# Reading the interface of a minibinder for a PqqD family protein

The target is a bacterial PqqD family protein: MKPVIDLNAVCEKSPDVIAREIEDEILIVPLVAGIGDADDELYTLNETGQAIWQALDGRRTLNEVAALLAEEFDAPLDEVNTDVLGFTVELTGRGILVAKS

The starting design is a minibinder of 86 residues: SRRRRERRAGKYRRAVEQLPPGDRVEFDRVVAALLPRFQRTVARFLAGDVGDFTERKVIRAEILLDYAIEEAAERRRARERRASGQ

Predicted starting complex, target first:
Amino acid sequence: MKPVIDLNAVCEKSPDVIAREIEDEILIVPLVAGIGDADDELYTLNETGQAIWQALDGRRTLNEVAALLAEEFDAPLDEVNTDVLGFTVELTGRGILVAKS
Amino acid sequence: SRRRRERRAGKYRRAVEQLPPGDRVEFDRVVAALLPRFQRTVARFLAGDVGDFTERKVIRAEILLDYAIEEAAERRRARERRASGQ
């Protein structure tokens, strides 16, 4: 567990994964060992994760991502903040996202 | 179905066979750099040996091949830019 990610962080998609949108899902295939689930080499993002993934551009802070999504989906900002933080912490830990300085 | 899986594999086999020579060299290099298990998946897929592939495995093979074809073209273009002084 690496609790260094907060809402002021900027994260970007790892260059060591392939991401493709197929139907209603985003499918992620690691290019290097140690990313994602070792036994399931096709990591799948659910609808919420897909929205967050598409908003991460390596320039927005997580605050900005959450504000964008809260407005877009007419959702409570505090709940979206929680979702964005949880998503980002999980995928950074799996090596699918990378925190920028 | 098996027929659909074989048709999907055949599409990629033909695409790879039709790659320009410069792209083919880079494509082979990209595939050789994949994780070994993915190299095997790609090799079987292109050979039409897909009878036991699940839908997820077919999708993974297609993602890997799209990536390899796209990356090969990008590496060829980068090489040409260097040769032209751009």
């Amino acid at each position: 567990m690496k609790p260094v990610i907060d809402l002021n962080a900027v994260c970007e998609k790892s260059p060591d994964v392939i991401a493709r949108e197929i139907e209603d899902e985003i499918l992620i295939v690691p290019l290097v060992a140690g990313i994602g689930d070792a036994d399931d080499e096709l990591y799948t993002l659910n609808e919420t994760g897909q929205a967050i993934w598409q908003a991460l551009d390596g320039r927005r802070t997580l605050n900005e991502v959450a504000a964008l999504l809260a407005e877009e989906f007419d959702a409570p900002l505090d709940e979206v903040n929680t979702d964005v933080l949880g998503f980002t912490v999980e995928l950074t830990g799996r090596g699918i996202l990378v925190a920028k300085s | 179905s098996r027929r659909r899986r074989e048709r999907r594999a055949g599409k990629y086999r033909r695409a790879v066979e039709q790659l320009p020579p410069g792209d083919r060299v880079e494509f082979d290099r990209v595939v050789a750099a994949l994780l070994p298990r993915f190299q095997r998946t790609v090799a079987r897929f292109l050979a039409g040996d897909v009878g036991d592939f699940t839908e997820r495995k077919v999708i993974r093979a297609e993602i890997l091949l799209d990536y390899a074809i796209e990356e090969a073209a990008e590496r060829r273009r980068a090489r040409e830019r260097r040769a032209s002084g751009q």

The site on the target combines strand residues I18, R20, I22, L27, V29 and P30 with loop residues L31, V32, A33, E41, L42 and T44. It is largely hydrophobic, with charges at R20 and E41. Every structure and binding change here is computed by a model, not measured.

Each design is made from the best one so far, called the parent, and compared with it. The starting design is the first parent.

## 1. Positions 37, 56 and 63

Would R to E at position 37, R to E at position 56 and I to A at position 63 make the binder better?

Result: Probably not; predicted binding is weaker.

In the parent, binder I63 lies against target I18, R20, I22, L27 and V29, and binder R56 hydrogen-bonds to the backbone of target L42. Alanine and glutamate plausibly give up these contacts, but the design cannot be placed reliably on the target.

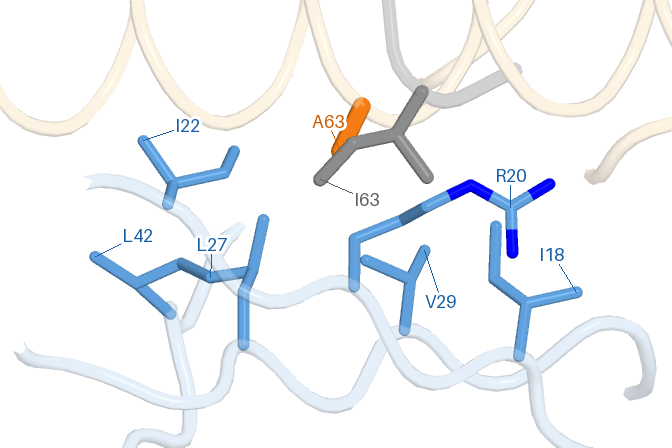
I to A at position 63 with target I18, I22, L27 and V29; the old side chain is gray, the new one orange and the target's residues blue. Throughout, dashed lines are the polar contacts of just the one model drawn; only those that persist from model to model count as bonds in the text.

## 2. Positions 35, 37 and 64

What do L to I at position 35, R to Y at position 37 and L to S at position 64 do to the interaction?

Result: They are predicted to loosen it greatly.

The parent's L35 rests on target L31, V32 and A33, while its R37 and L64 only graze the target. No dependable pose emerges. Isoleucine may fit that loop poorly, or serine may unsettle the binder's fourth helix.

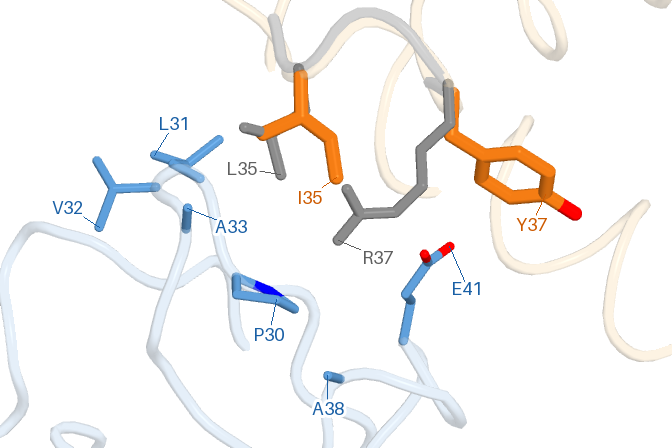
L to I at position 35 and R to Y at position 37, overlaid on the parent's pose, with target L31, V32, A33 and A38.

## 3. Position 37

Does R to K at position 37 do anything to binding at all?

Result: Not really; the prediction is about neutral.

On the binder's third helix, arginine brushes target A38. Lysine instead forms a salt bridge with target E41, which binder R60 now touches too. An exposed ion pair may barely repay the cost of displacing water. The parent stays.

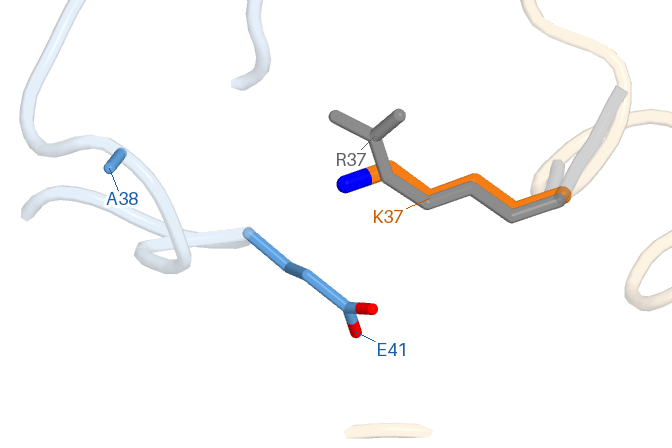
R to K at position 37, with target A38 and E41.

## 4. Positions 35, 38 and 64

Would L to V at position 35, F to R at position 38 and L to V at position 64 improve the binder?

Result: Probably not; it looks worse in the model.

The parent's F38 lies on target V29, so arginine brings charge to a nonpolar contact. The shorter valine at 35 may also fall short of the target loop. Without a trustworthy pose, both explanations are conjecture.

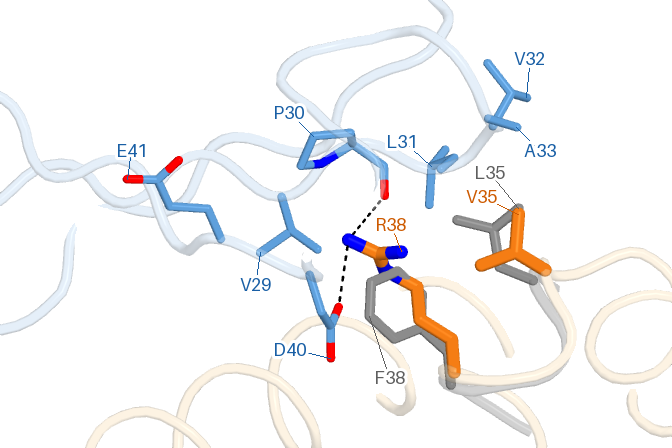
L to V at position 35 and F to R at position 38, with target V29, L31, V32 and A33.

## 5. Position 70

Can you say what E to D at position 70 does to the interaction?

Result: Nothing notable; it is predicted to hold.

Binder E70, on the fourth helix, forms a salt bridge with target R20. Aspartate, one carbon shorter, keeps no lasting contact, which suggests that the bridge contributes little. The mutation is not kept.

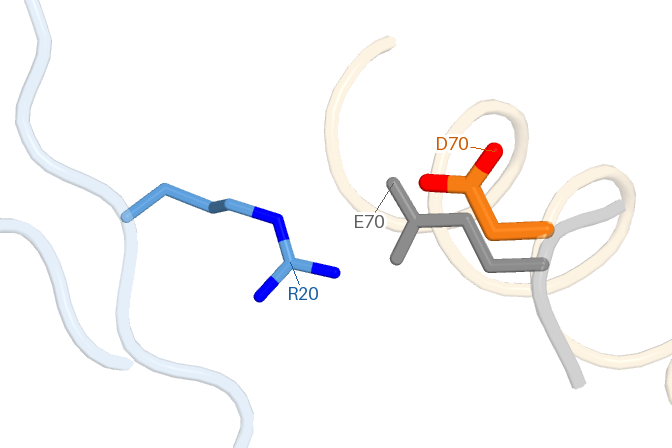
E to D at position 70, with target R20.

## 6. Positions 35, 37 and 59

Do L to K at position 35, R to A at position 37 and I to R at position 59 affect binding?

Result: Yes, they are expected to weaken it.

Two nonpolar binder residues become charged: L35, which sits on the target loop, and I59, which skims target I22 and L27. Charge probably suits these surfaces poorly, although the new binding geometry is uncertain.

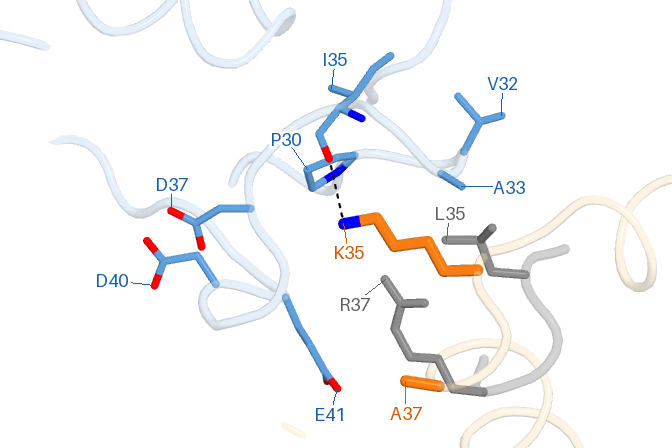
L to K at position 35 and R to A at position 37, with target P30, V32, A33 and E41.

## 7. Position 60

Would R to H at position 60 make the binder better?

Result: Probably not; computed binding looks unchanged.

Binder R60 leans from the fourth helix onto target V29. Histidine keeps that contact and adds target E41 and L42. Touching more residues brings no evident benefit here, and the parent stays.

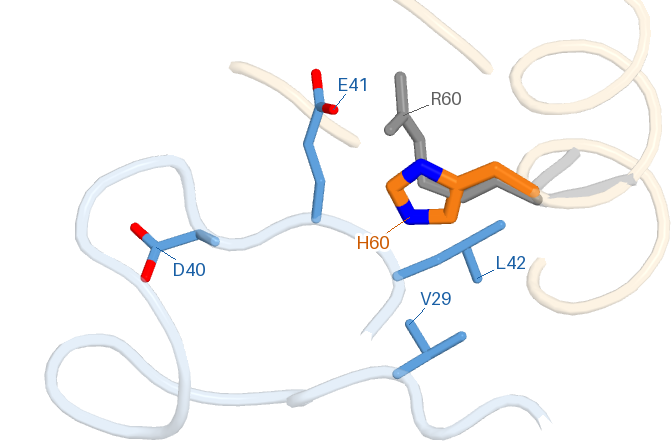
R to H at position 60, with target V29, E41 and L42.

## 8. Position 67

What does Y to L at position 67 do to the interaction?

Result: It loosens the modelled interaction sharply.

Binder Y67, on the fourth helix, covers target I18 and L31. With leucine, the model finds no convincing placement. Hydrophobicity alone seems insufficient, perhaps because spanning those residues takes the reach and flat face of a ring.

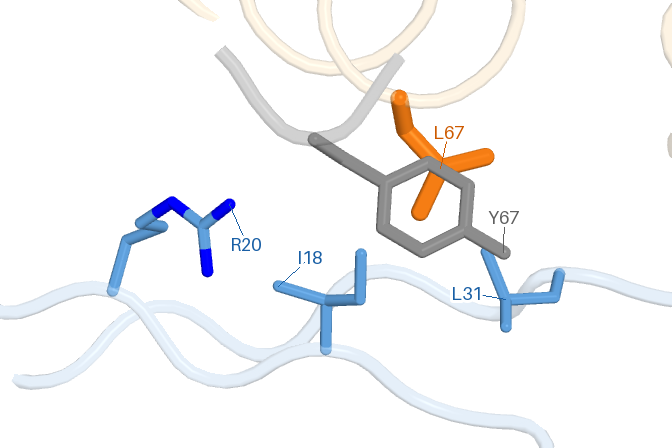
Y to L at position 67, with target I18, R20 and L31.

## 9. Position 37

Does R to G at position 37 do anything to binding?

Result: Yes, it weakens predicted binding.

The parent's R37 hardly reaches target A38, so lost contact does not explain the result, and the new pose is unreliable. Glycine makes the backbone flexible and may destabilize the third helix, a cost that lysine would not carry.

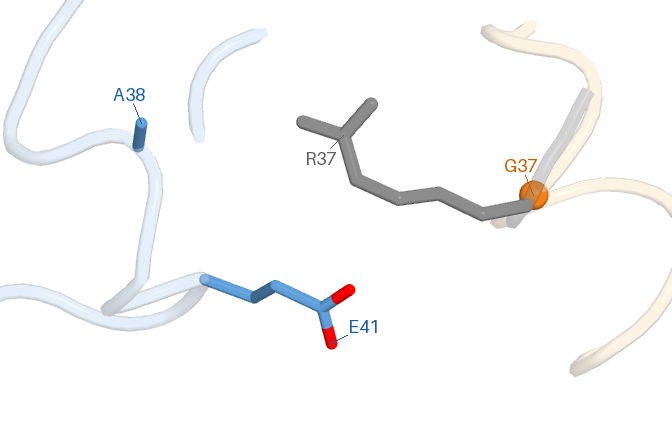
R to G at position 37, with target A38 and E41.

## 10. Position 67

Would Y to V at position 67 give a better binder?

Result: Probably not; the prediction is worse.

As with leucine, the ring that lies on target I18 and L31 is gone and no firm pose remains. Both results fit a need for a large aromatic side chain, though the contacts do not explain why valine costs less.

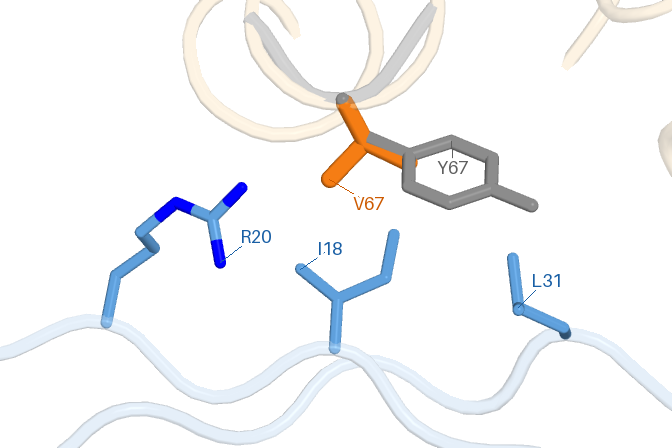
Y to V at position 67, overlaid on the parent's pose, with target I18, R20 and L31.

## 11. Positions 38, 56 and 63

What happens to the interaction with F to Q at position 38, R to E at position 56 and I to A at position 63?

Result: It is predicted to loosen.

All three parent residues engage the target: F38 at V29, R56 at L42 and I63 across the strands. The design has no well-defined pose. It shares its mutations at 56 and 63 with design 1, casting suspicion on that pair without isolating either.

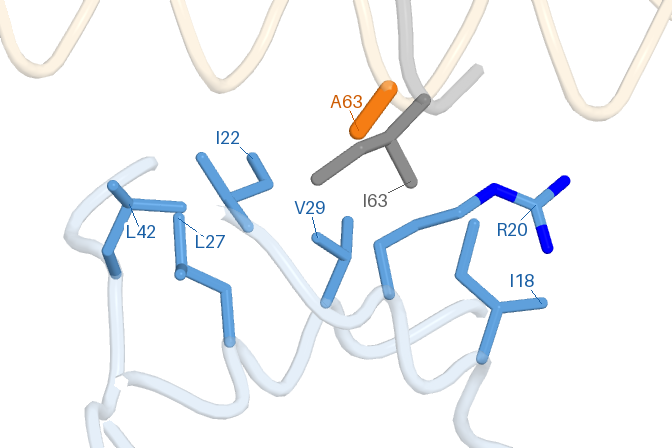
I to A at position 63, with target I18, R20, I22, L27 and V29.

## 12. Positions 37, 38 and 40

Do R to D at position 37, F to Q at position 38 and R to E at position 40 change binding at all?

Result: Yes, they greatly strengthen predicted binding, and this design becomes the parent.

Where binder F38 rested on target V29, Q38 hydrogen-bonds to the backbone of target P30. Binder D37 and E40 make no persistent contact, but replacing arginines with acids lowers the binder's considerable positive charge and might steady its helix. The gain belongs to the three together. Design 11 also has Q38, so that residue is no guarantee.

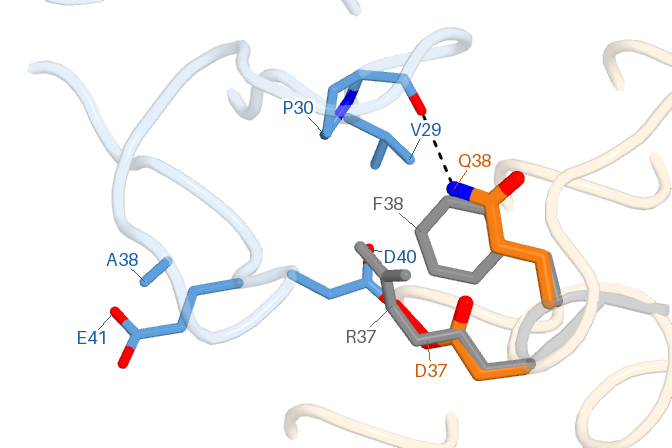
F to Q at position 38 and R to D at position 37, with target V29, P30 and A38.

## 13. Position 56

Would R to F at position 56 make the binder better?

Result: Probably not; it looks far worse in the model.

Binder R56, on the fourth helix, both presses against target L42 and hydrogen-bonds to its backbone. Phenylalanine keeps the packing, but its side chain cannot donate a hydrogen bond. The polar end of arginine therefore appears to matter.

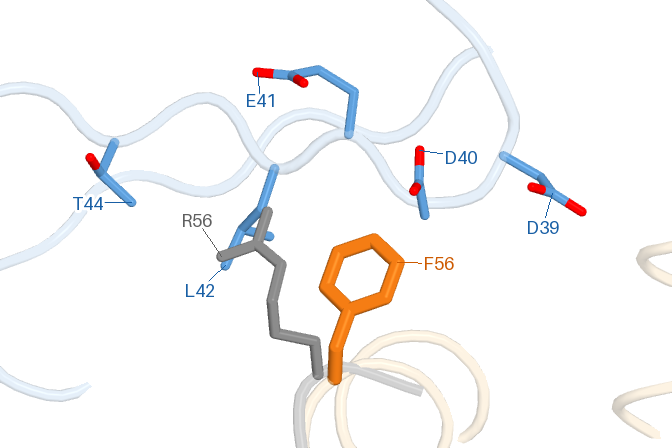
R to F at position 56, with target E41, L42 and T44.

## 14. Positions 30, 37 and 39

What do V to L at position 30, D to R at position 37 and Q to R at position 39 do to the interaction?

Result: Nothing notable; the computed interaction holds.

Binder positions 30 and 39 have no regular target contact before or after. The restored R37 grazes target E41, and binder R60 gains contact with target L42. This hints that binder D37 is dispensable, though the accompanying mutations could mask a loss. The parent stays.

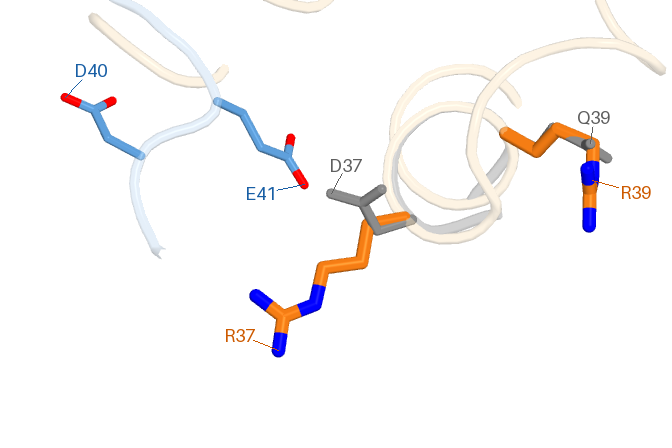
D to R at position 37 and Q to R at position 39, with target D40 and E41.

## 15. Positions 34, 56 and 67

Do L to W at position 34, R to I at position 56 and Y to L at position 67 matter for binding?

Result: Yes, predicted binding is much weaker.

The design cannot be positioned with confidence. Leucine at 67 is already costly alone, and isoleucine at 56 cannot reproduce arginine's hydrogen bond to target L42. The effect of tryptophan at 34, where leucine lightly touched target L31, cannot be separated out.

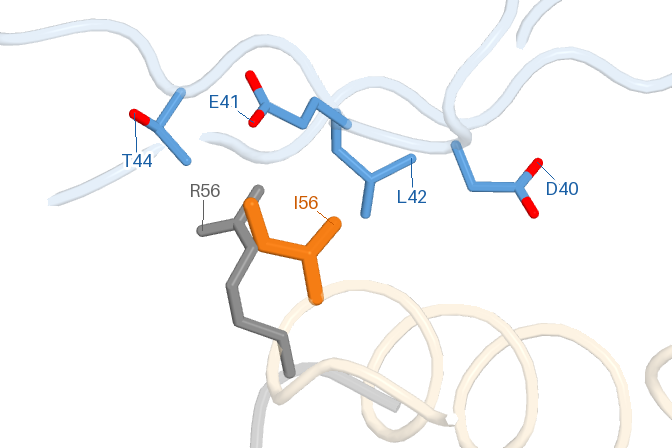
R to I at position 56, with target E41, L42 and T44.

## 16. Positions 35, 38 and 60

Would L to D at position 35, Q to D at position 38 and R to K at position 60 improve the binder?

Result: Probably not; binding is expected to be far weaker.

Binder D35 only skims target L31 and A33, where leucine nestled, and D38 loses the hydrogen bond to target P30. Binder K60 touches target V29, E41 and L42 but lacks the parent's bond to the backbone of target D40. The aspartates are plausible culprits, being poor at both nonpolar packing and donating hydrogen bonds.

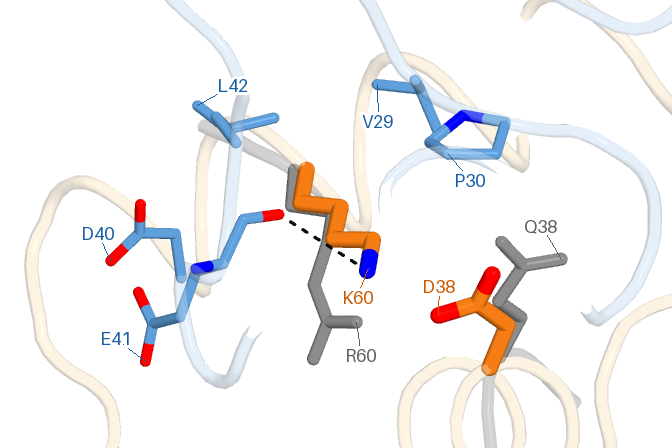
R to K at position 60 and Q to D at position 38, with target V29, P30, E41 and L42.

## 17. Positions 35, 38 and 60

Can you say what L to K at position 35, Q to R at position 38 and R to L at position 60 do to the interaction?

Result: They loosen it, according to the model.

Binder K35 gains a backbone hydrogen bond with target L31 but loses target A33. Binder R38 bonds to the backbone of target P30, D40 and E41, and binder L60 lies on target V29 and L42. Meanwhile, binder R56 trades its bond to target L42 for one to T44, and binder L64 leaves target V29. The new bonds may not repay the lost contacts and the burial of charge.

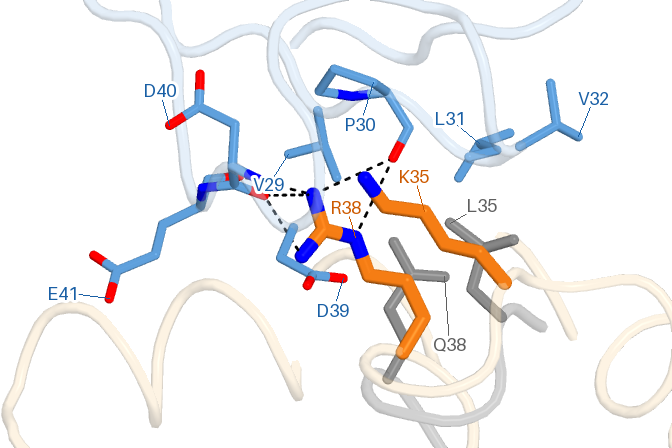
L to K at position 35 and Q to R at position 38, with target P30, L31, V32, D40 and E41.

## 18. Positions 35, 56 and 64

Do L to K at position 35, R to K at position 56 and L to Q at position 64 do anything to binding?

Result: Yes, they weaken it severely in the prediction.

The parent's L35 sits on the target loop and its L64 on target V29, and both become polar. Lysine at 56 keeps the charge but may miss arginine's hydrogen-bonding geometry. No credible pose is available to test these ideas.

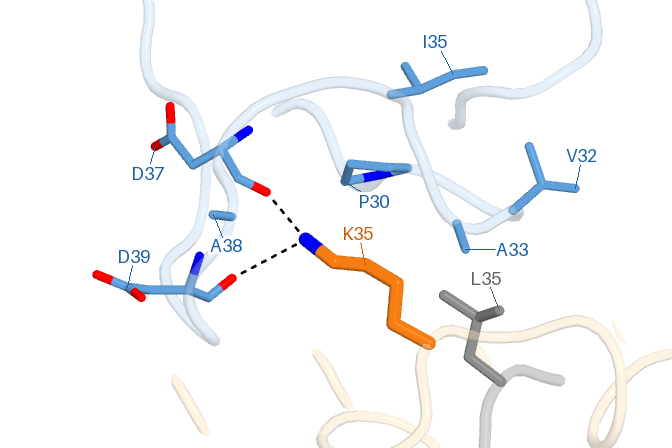
L to K at position 35, with target P30, V32 and A33.

## 19. Position 60

Would R to L at position 60 make the binder better?

Result: Probably, yes; predicted binding improves, and the mutation is kept.

Leucine gives up the hydrogen bond to the backbone of target D40 and lies against target V29 and E41. Binder K57 gains a salt bridge with target E41, and binder R56 adds a bond to target T44 while retaining L42, although binder L64 leaves target V29. A compact nonpolar residue may suit V29 and let its neighbours settle. The loss in design 17 thus probably involves the other mutations there.

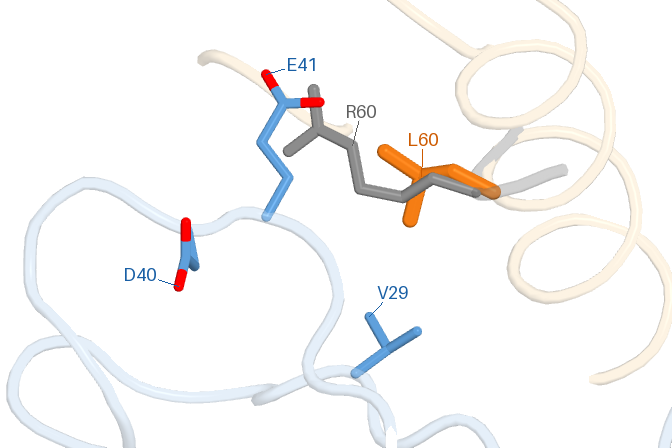
R to L at position 60, with target V29, D40 and E41.

## What this target wants

The best design overall is design 19, which is predicted to bind far better than the start. It carries R to D at position 37, F to Q at position 38, R to E at position 40 and R to L at position 60.

Its sequence is: SRRRRERRAGKYRRAVEQLPPGDRVEFDRVVAALLPDQQETVARFLAGDVGDFTERKVILAEILLDYAIEEAAERRRARERRASGQ

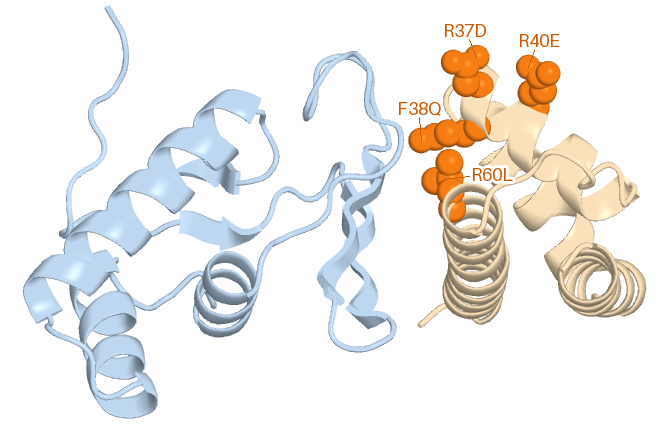
The final complex, with the target pale blue, the binder pale orange and side chains that differ from the start as orange spheres.

The predictions favor a hydrophobic binder face: L35 on target L31, V32 and A33, L60 on target V29, I63 across the strands, and a large aromatic, Y67, over target I18 and L31. Single mutations support the choices at 60 and 67, while the evidence for 35 and 63 comes from combinations.

Around that face, they favor hydrogen-bond donors that reach the target backbone: binder R56 to target L42, and binder Q38 to target P30, the latter favored together with binder D37 and E40. Salt bridges are less persuasive. Binder K57 pairs with target E41 in the best design, but gaining a bridge at 37 or losing one at 70 changes little, and binder D37 is tolerated near the like charge of target E41.

The predictions argue against smaller aliphatic residues at binder position 67, replacing arginine at 56 and glycine at 37. More tentatively, they also disfavor charge at 35, a shortened side chain at 63 and polar residues at 64.